User: The target is a bacterial DUF6953 family protein.

Target sequence: MTTAAVAEWMLAQVRERGMLEQEVAVYAIFRQFGAEFTYTNENGSPAIARPVLNAFKRLSGDEVVWSRADRSWRLREHYDRVGRQQE

Starting antibody Fv, with heavy (HC) and light (LC) chains each numbered sequentially: VH: EVQLVESGGGLVQPGGSLRLSCAASGFTSSDYDMHWVRQAPGKGLEWVASINTKVDWTSYADSVKGRFTISADTSKNTAYLQMNSLRAEDTAVYYCARFDYDYSDSDYIRLGLAYWGQGTLVTVSS VL: DIQMTQSPSSLSASVGDRVTITCRASQSIGNRLAWYQQKPGKAPKLLIYSASSLYSGVPSRFSGSRSGTDFTLTISSLQPEDFATYYCQQFEVFTMILTFGQGTKVEIK

Predicted structure:
Amino acid sequence: MTTAAVAEWMLAQVRERGMLEQEVAVYAIFRQFGAEFTYTNENGSPAIARPVLNAFKRLSGDEVVWSRADRSWRLREHYDRVGRQQE
Amino acid sequence: EVQLVESGGGLVQPGGSLRLSCAASGFTSSDYDMHWVRQAPGKGLEWVASINTKVDWTSYADSVKGRFTISADTSKNTAYLQMNSLRAEDTAVYYCARFDYDYSDSDYIRLGLAYWGQGTLVTVSS
Amino acid sequence: DIQMTQSPSSLSASVGDRVTITCRASQSIGNRLAWYQQKPGKAPKLLIYSASSLYSGVPSRFSGSRSGTDFTLTISSLQPEDFATYYCQQFEVFTMILTFGQGTKVEIK
């Protein structure tokens, strides 16, 4: 299994469902691709490995944004500010 | 006011079954996790089972695997513990508990099991 | 499986004493360690989360610390209401397994 395969899965989820909540994604990645693509962060919550996030960022480009309030990736909307990070 | 209320405990013969309920109320957000922890008379705390309906995950202590089933009805904010093939060593007070979380600025912080019910006694005896 | 070894199993102390309770994890768990207080006939109450963070409403005489896989709960000046049993607890994030230490009973001397 590769970081590219996981990133492709993540993009497919966002495209199919309109959004992908981080916690849902991280547990699905753990189950489907394995522990090497996840870790536990300093706050004790589950996180997606940084190489996967970097690959996902490159693959999804401007199509996908991160909503901090929803803790989710979603498709970009016309009202979104420039950049990946949204409120 | 946040509350967890267990029910369904009682006296049952070995080999019998019971279903425990844990009703949650007063939570301001849809919390998705629930945990069963038991305490045999004069003994320490023992984790039994957990459910997280957001991520569709259940887990069980080895001592209860294959005999106990945790489930939830999110529309009723209620979790259940179905206990089958009960044994004398299952005699305990059963608590339901839930994590508190801090969802402020960054990744969330799991604050530990902050919410507990009053407990319901299960006695497995001939 | 991760084991939590708590010590001592019991201790006797006087009001005003400094009390220290330890838990050792059988493998690294980072800061994923909580401490609870339980009085007879009552549910446990959360004291400390993330190894060293004080839960809301808990008196400042309680503190937690970590050194590697060794975790310590300290009561700086024991009060009459602190005679209770204390438990440490870890959780495994991806398997959702929780493990309690066996408990430490703090009794009046």

Advisor: All structures and outcomes here are computed predictions, and none has been tested by experiment.

User: The first variant has arginine in place of HC Ile109, which rests against target Asn43, and glutamine in place of LC Arg32, which lies on target Thr40 and Gly44. Does it attach better than the start?

Advisor: Yes, it is predicted to attach better, and becomes the incumbent. HC Arg109 keeps the contact with Asn43 and adds a hydrogen bond. LC Gln32 only grazes Gly44, while LC Val93 picks up Thr40. A polar partner may suit the target's Asn43 loop, though either mutation could be responsible.

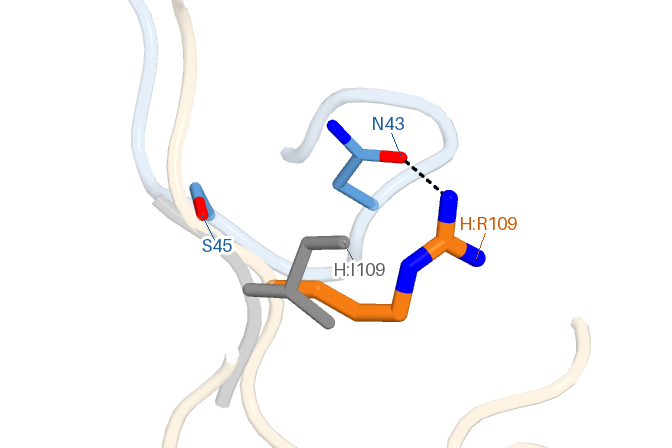
Arginine in place of HC Ile109 near target Asn43 and Ser45, with the old side chain gray, the new one orange and the target blue. These views use one predicted model apiece and draw its polar contacts as dashes; the description keeps to bonds found in a majority of the models.

User: HC Val55 touches target Glu23 and Tyr27 and has a backbone hydrogen bond with Arg31, while HC Arg110 pairs backbones with target Asn43. Characterise the effect of arginine in place of HC Val55 and lysine in place of HC Arg110.

Advisor: Unfavourable: predicted binding suffers greatly. No reliable bound structure emerges, so contacts cannot explain the loss.

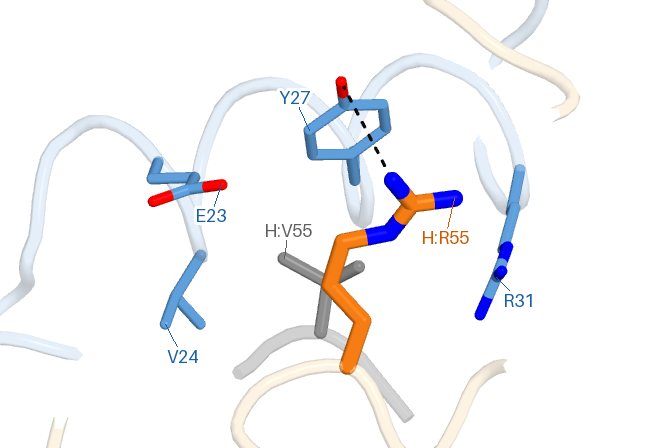
Arginine in place of HC Val55, near target Glu23, Tyr27 and Arg31.

User: What's the verdict on proline in place of HC Asn52, which has no lasting contact, and tyrosine in place of LC Phe94, which nestles among target Val26, Tyr27, Phe30, Thr38, Tyr39 and Pro46?

Advisor: Much weaker predicted binding, again without a trustworthy pose. Proline might distort CDR-H2, or the added hydroxyl might fit poorly in that largely hydrophobic patch.

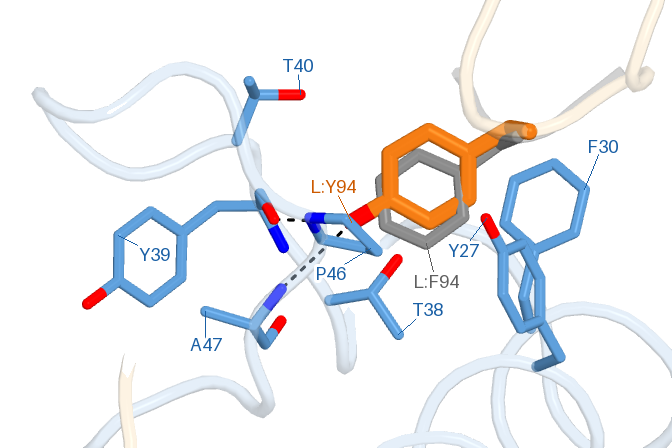
Tyrosine in place of LC Phe94, near target Phe30, Tyr39 and Pro46.

User: HC Asp107 hydrogen-bonds to target Asn41 and forms a salt bridge with Arg71, and HC Arg109 holds target Asn43. Is glutamate in place of HC Asp107, with proline in place of HC Arg109, an upgrade?

Advisor: No, it's a predicted downgrade. The glutamate keeps Asn41 but loses the salt bridge, and the proline lets go of Asn43. HC Tyr108 also loses its bond to target Glu23. Thinning this polar network is the likely cost.

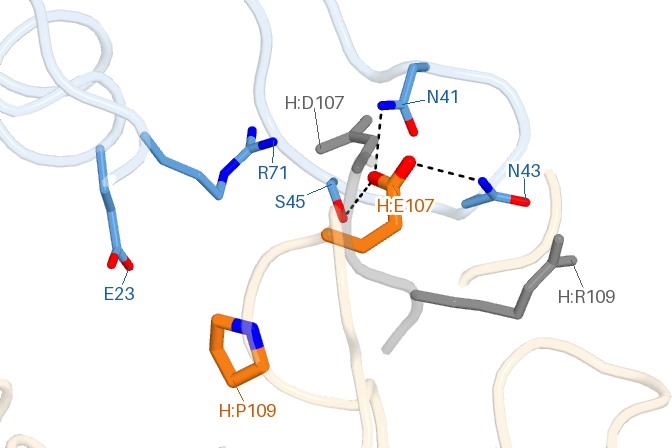
Glutamate in place of HC Asp107 and proline in place of HC Arg109, near target Asn41, Asn43 and Arg71.

User: HC Tyr108 hydrogen-bonds with target Glu23 and Ser45, and LC Phe94 fills the hydrophobic patch. Does binding improve with asparagine in place of HC Tyr108 and leucine in place of LC Phe94?

Advisor: No, computed binding is on a par, so the incumbent stays. The asparagine merely brushes target Arg71, while the leucine retains Phe30, Tyr39 and Pro46. Both mutations may be harmless, or their effects may cancel.

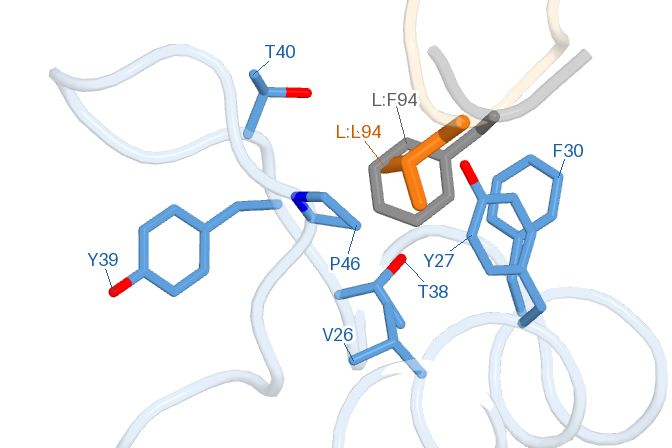
Leucine in place of LC Phe94, near target Phe30, Tyr39 and Pro46.

User: Take phenylalanine in place of HC Val55, which meets target Glu23, Tyr27 and Arg31, and aspartate in place of HC Ser104, which has no stable contact. Does the binder attach better?

Advisor: No, it is expected to attach less well. The ring lies along target Glu23, Val24 and Tyr27, but the backbone bond with Arg31 goes, and LC Met96 leaves Tyr27. Extra bulk may shift the binder on this helix.

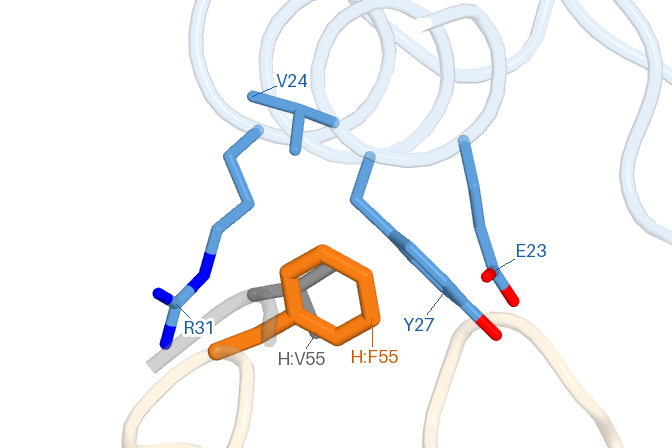
Phenylalanine in place of HC Val55, near target Glu23, Val24, Tyr27 and Arg31.

User: What is the effect of glycine in place of HC Asp105, which grazes target Asn43, with leucine in place of LC Phe94 in the hydrophobic patch?

Advisor: Favourable: predicted binding improves, making this the incumbent. The leucine sits against target Phe30, Thr38, Tyr39 and Pro46. HC Arg110 gains contact with target Gly44, LC Asn31 with the Glu42 backbone, and LC Thr95 with Phe30, though some packing on Glu23 and Tyr27 goes. Glycine may let CDR-H3 settle, or leucine may offer a benefit that losing HC Tyr108 masked earlier.

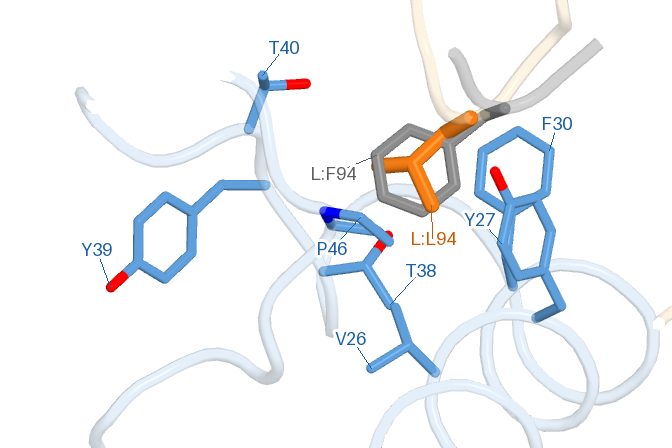
Leucine in place of LC Phe94, near target Phe30, Thr38, Tyr39 and Pro46.

User: What's the verdict on lysine in place of HC Asn52, which just reaches target Glu23, and lysine in place of HC Tyr101, which has no persistent contact?

Advisor: Stronger predicted binding, so both mutations join the incumbent. HC Lys52 lies against target Glu23 and Tyr27 and forms a salt bridge with Glu23. At target Arg71, HC Gly105 gains a backbone bond as HC Asp107 loses its salt bridge. The new charge pair plausibly drives the gain, although HC Lys101, still without a partner, could help indirectly.

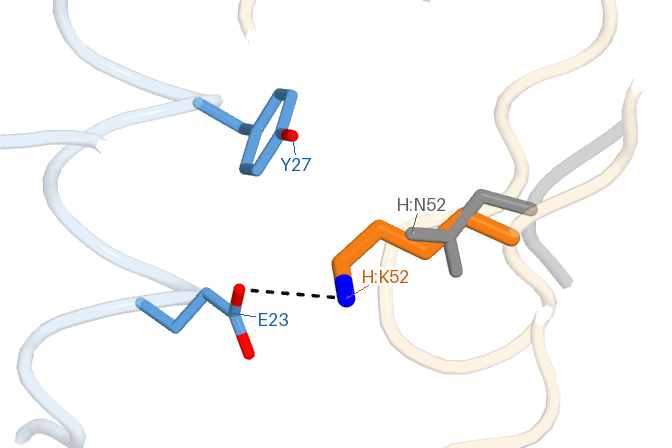
Lysine in place of HC Asn52, near target Glu23 and Tyr27.

User: HC Asp107 now hydrogen-bonds to target Asn41 and Asn43, and HC Arg109 to Asn43. Is tyrosine in place of HC Asp107, with threonine in place of HC Arg109, an upgrade?

Advisor: No, it's modelled as a sideways move and is not kept. The tyrosine makes a backbone bond with target Asn43 and leans on Ala47, while the threonine still touches Asn43. New packing may offset the lost hydrogen bonds.

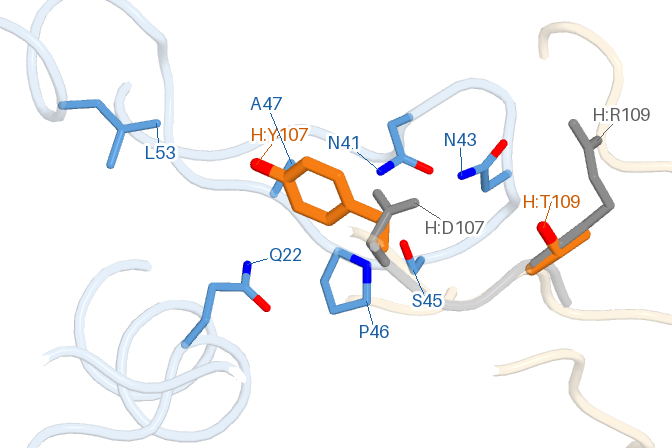
Tyrosine in place of HC Asp107 and threonine in place of HC Arg109, near target Asn41, Asn43 and Ala47.

User: LC Leu94 contacts target Tyr27, Phe30, Thr38, Tyr39 and Pro46, and LC Thr95 touches Phe30. Does binding improve with serine in place of each?

Advisor: No, predicted binding declines sharply. LC Ser94 retains only Phe30, LC Ser95 disengages, and LC Asn31 loses target Glu42. Serine is probably too small and polar to cover the patch.

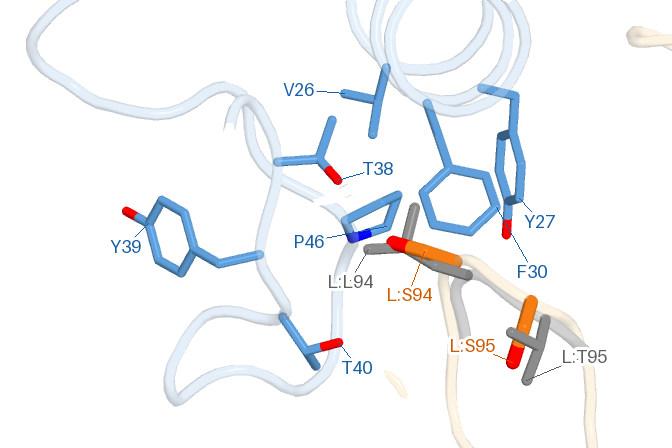
Serines in place of LC Leu94 and LC Thr95, near target Tyr27, Phe30 and Pro46.

User: Does the binder attach better with tyrosine in place of that same LC Leu94, plus threonine in place of HC Ser106, which has a backbone bond with target Arg71?

Advisor: No, it is predicted to attach far less well. The tyrosine keeps the patch contacts and even bonds to the backbones of target Tyr39 and Ala47. However, LC Asn31, LC Gln32 and LC Thr95 lose contacts, and the threonine only skims target Arg68 and Arg71. Both variants with this tyrosine fare badly, suggesting that accommodating its hydroxyl disturbs the neighbours, though neither isolates it.

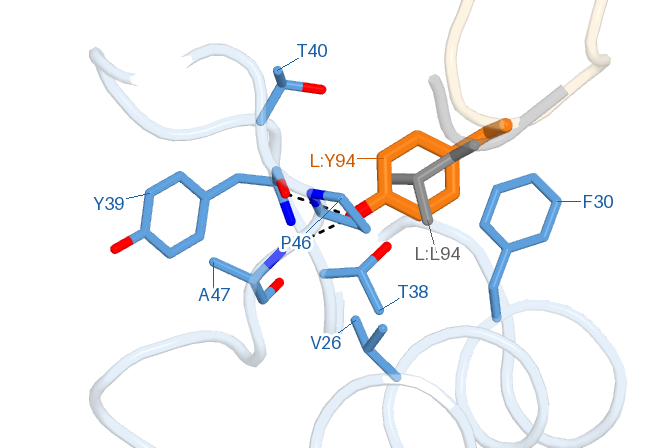
Tyrosine in place of LC Leu94, near target Phe30, Tyr39 and Ala47.

User: Characterise valine in place of LC Leu94 in the patch, with aspartate in place of LC Glu92, which has no regular target partner.

Advisor: Unfavourable: modelled binding suffers. The valine keeps target Phe30, Thr38 and Pro46 but misses Tyr27 and Tyr39, and the aspartate hardly reaches Thr40. Hydrophobicity seems insufficient without leucine's length.

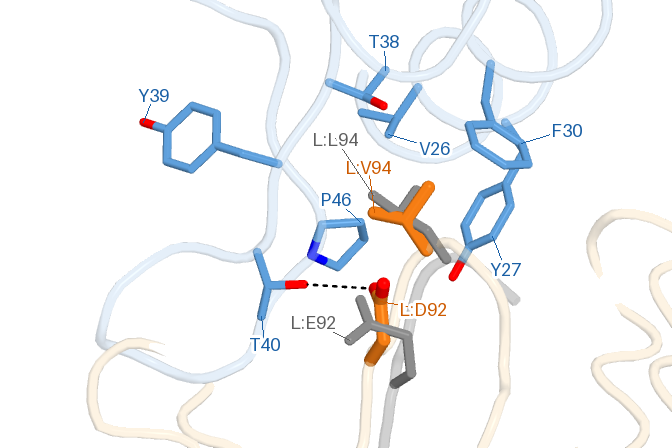
Valine in place of LC Leu94 and aspartate in place of LC Glu92, near target Phe30, Thr40 and Pro46.

User: HC Tyr103 and HC Gly105 both make backbone bonds with target Arg71. What's the verdict on serine in place of the tyrosine and aspartate in place of the glycine?

Advisor: Weaker predicted binding. Neither new residue holds the target, although HC Asp107 regains its salt bridge with Arg71. Loop shape may matter more here than added negative charge.

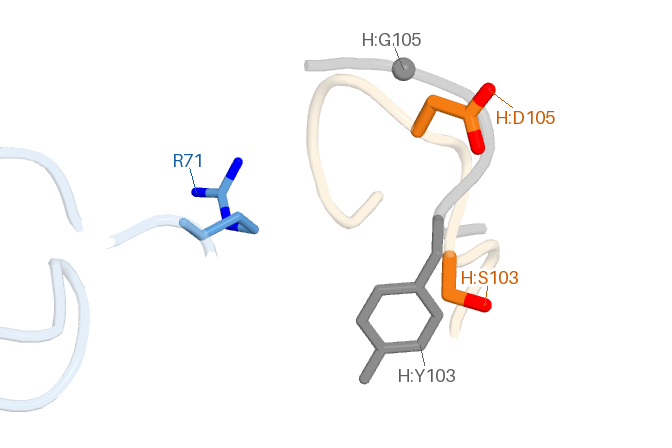
Serine in place of HC Tyr103 and aspartate in place of HC Gly105, near target Arg71.

User: HC Trp57 rests on target Phe30 and Arg31, and HC Ser106 has its backbone bond with Arg71. Is tyrosine in place of HC Trp57, with aspartate in place of HC Ser106, an upgrade?

Advisor: No, it's a predicted sideways move, and the incumbent stands. The tyrosine trades target Phe30 for Tyr27, while the aspartate keeps the backbone bond and adds a salt bridge with Arg68. HC Gly105 loses Arg71, so gains and losses may balance.

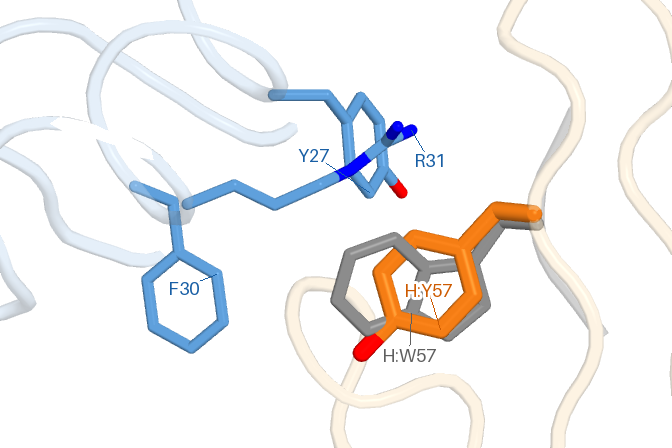
Tyrosine in place of HC Trp57, near target Tyr27, Phe30 and Arg31.

User: Does binding improve with serine in place of HC Tyr103 and tyrosine in place of HC Arg109, which bond with target Arg71 and Asn43 respectively?

Advisor: No, computed binding declines. The serine disengages, and the new tyrosine meets target Glu23 and Pro46 instead of Asn43. HC Gly105 and HC Asp107 also lose bonds, suggesting that CDR-H3 is displaced.

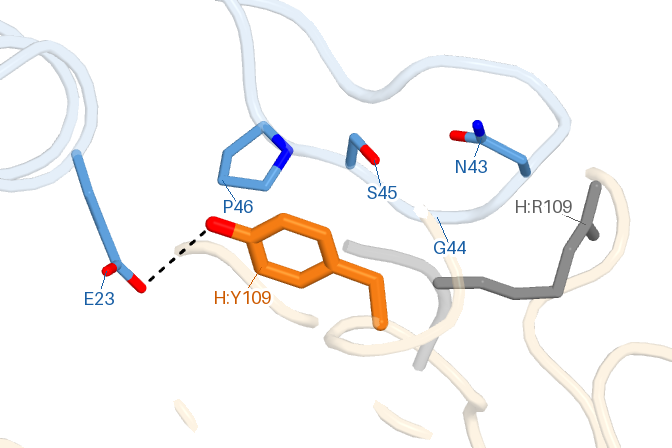
Tyrosine in place of HC Arg109, near target Glu23, Asn43 and Pro46, with the old binder overlaid on the new pose.

User: Consider asparagine in place of HC Lys52, which pairs with target Glu23 and touches Tyr27, and isoleucine in place of HC Arg109, which bonds to target Asn43. Does this attach better?

Advisor: No, it is expected to attach less well. The asparagine has no lasting contact, and the isoleucine touches Asn43 without hydrogen bonding. This double reversion supports the value of those polar interactions without separating them.

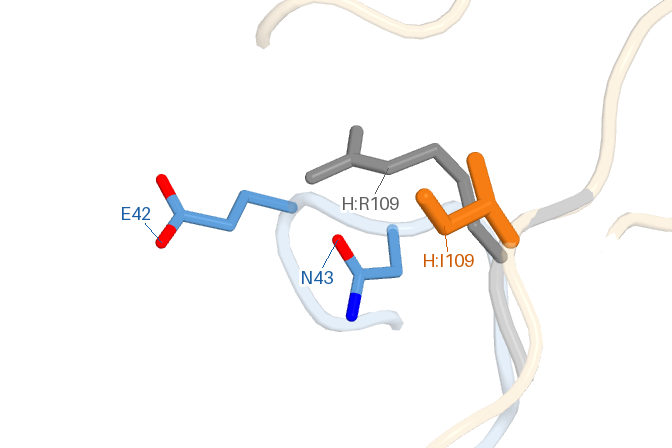
Isoleucine in place of HC Arg109, near target Glu42 and Asn43.

User: HC Tyr103 and HC Ser106 each have a backbone bond with target Arg71. What is the effect of glutamate in place of the first and tyrosine in place of the second?

Advisor: Unfavourable: predicted binding suffers. The glutamate finds no steady partner, and the tyrosine lies against target Glu23 and Arg71. Losing the backbone bonds, and unsettling the packing of HC Lys52 and HC Lys54, probably outweighs that contact.

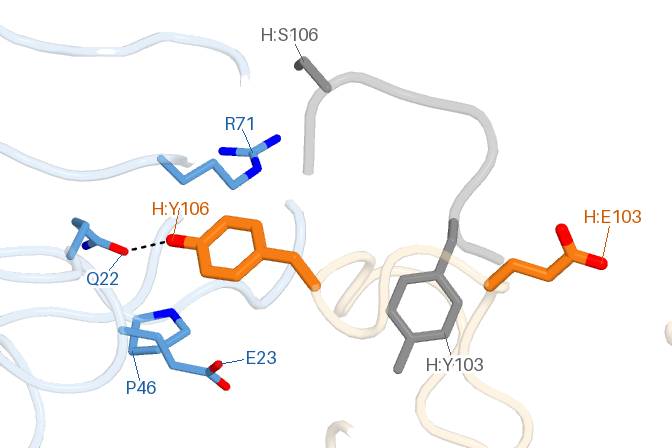
Glutamate in place of HC Tyr103 and tyrosine in place of HC Ser106, near target Glu23 and Arg71, with the old binder overlaid on the new pose.

User: Which design is best overall?

Advisor: The incumbent, carrying HC Lys52, Lys101, Gly105 and Arg109 with LC Gln32 and Leu94. It is predicted to bind far better than the start, with a confidently modelled interface.

Its sequence: VH: EVQLVESGGGLVQPGGSLRLSCAASGFTSSDYDMHWVRQAPGKGLEWVASIKTKVDWTSYADSVKGRFTISADTSKNTAYLQMNSLRAEDTAVYYCARFDKDYSGSDYRRLGLAYWGQGTLVTVSS VL: DIQMTQSPSSLSASVGDRVTITCRASQSIGNQLAWYQQKPGKAPKLLIYSASSLYSGVPSRFSGSRSGTDFTLTISSLQPEDFATYYCQQFEVLTMILTFGQGTKVEIK

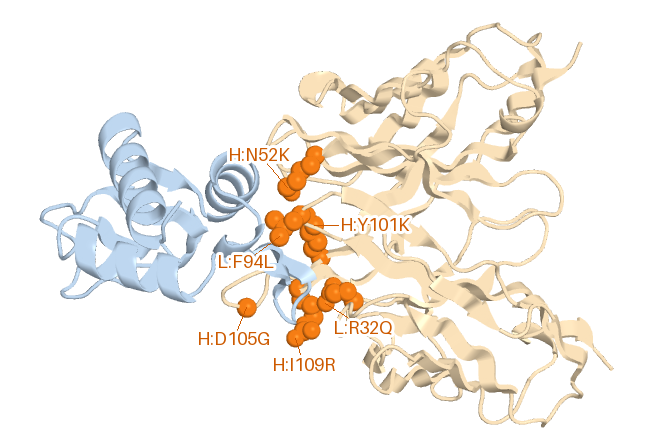
The final complex, with the target pale blue, the binder pale orange and side chains that differ from the start as orange spheres.

User: What does this target want from a binder?

Advisor: Because the mutations come in pairs, preferences at single positions are inferences. The predictions favour a sizeable nonpolar side chain at LC 94, leucine or else phenylalanine, against the target patch around Phe30, Tyr39 and Pro46. Along the target helix, they favour compact HC Val55 and an aromatic residue at HC 57, with HC Lys52 and the unvaried HC Lys54 offering positive charge to target Glu23 and Glu21.

In CDR-H3, they favour hydrogen bonding to the target's Asn41 to Ser45 stretch, as HC Asp107, Tyr108, Arg109 and Arg110 supply, though some exchanges there are tolerated. They also favour keeping HC Tyr103, Gly105 and a small residue at HC 106 for backbone bonds with target Arg71.

The predictions argue against serine, valine or tyrosine at LC 94, bulky residues at HC 55, and proline at HC 52 or 109. Extra contacts appear to be worth little when they dislodge neighbouring ones.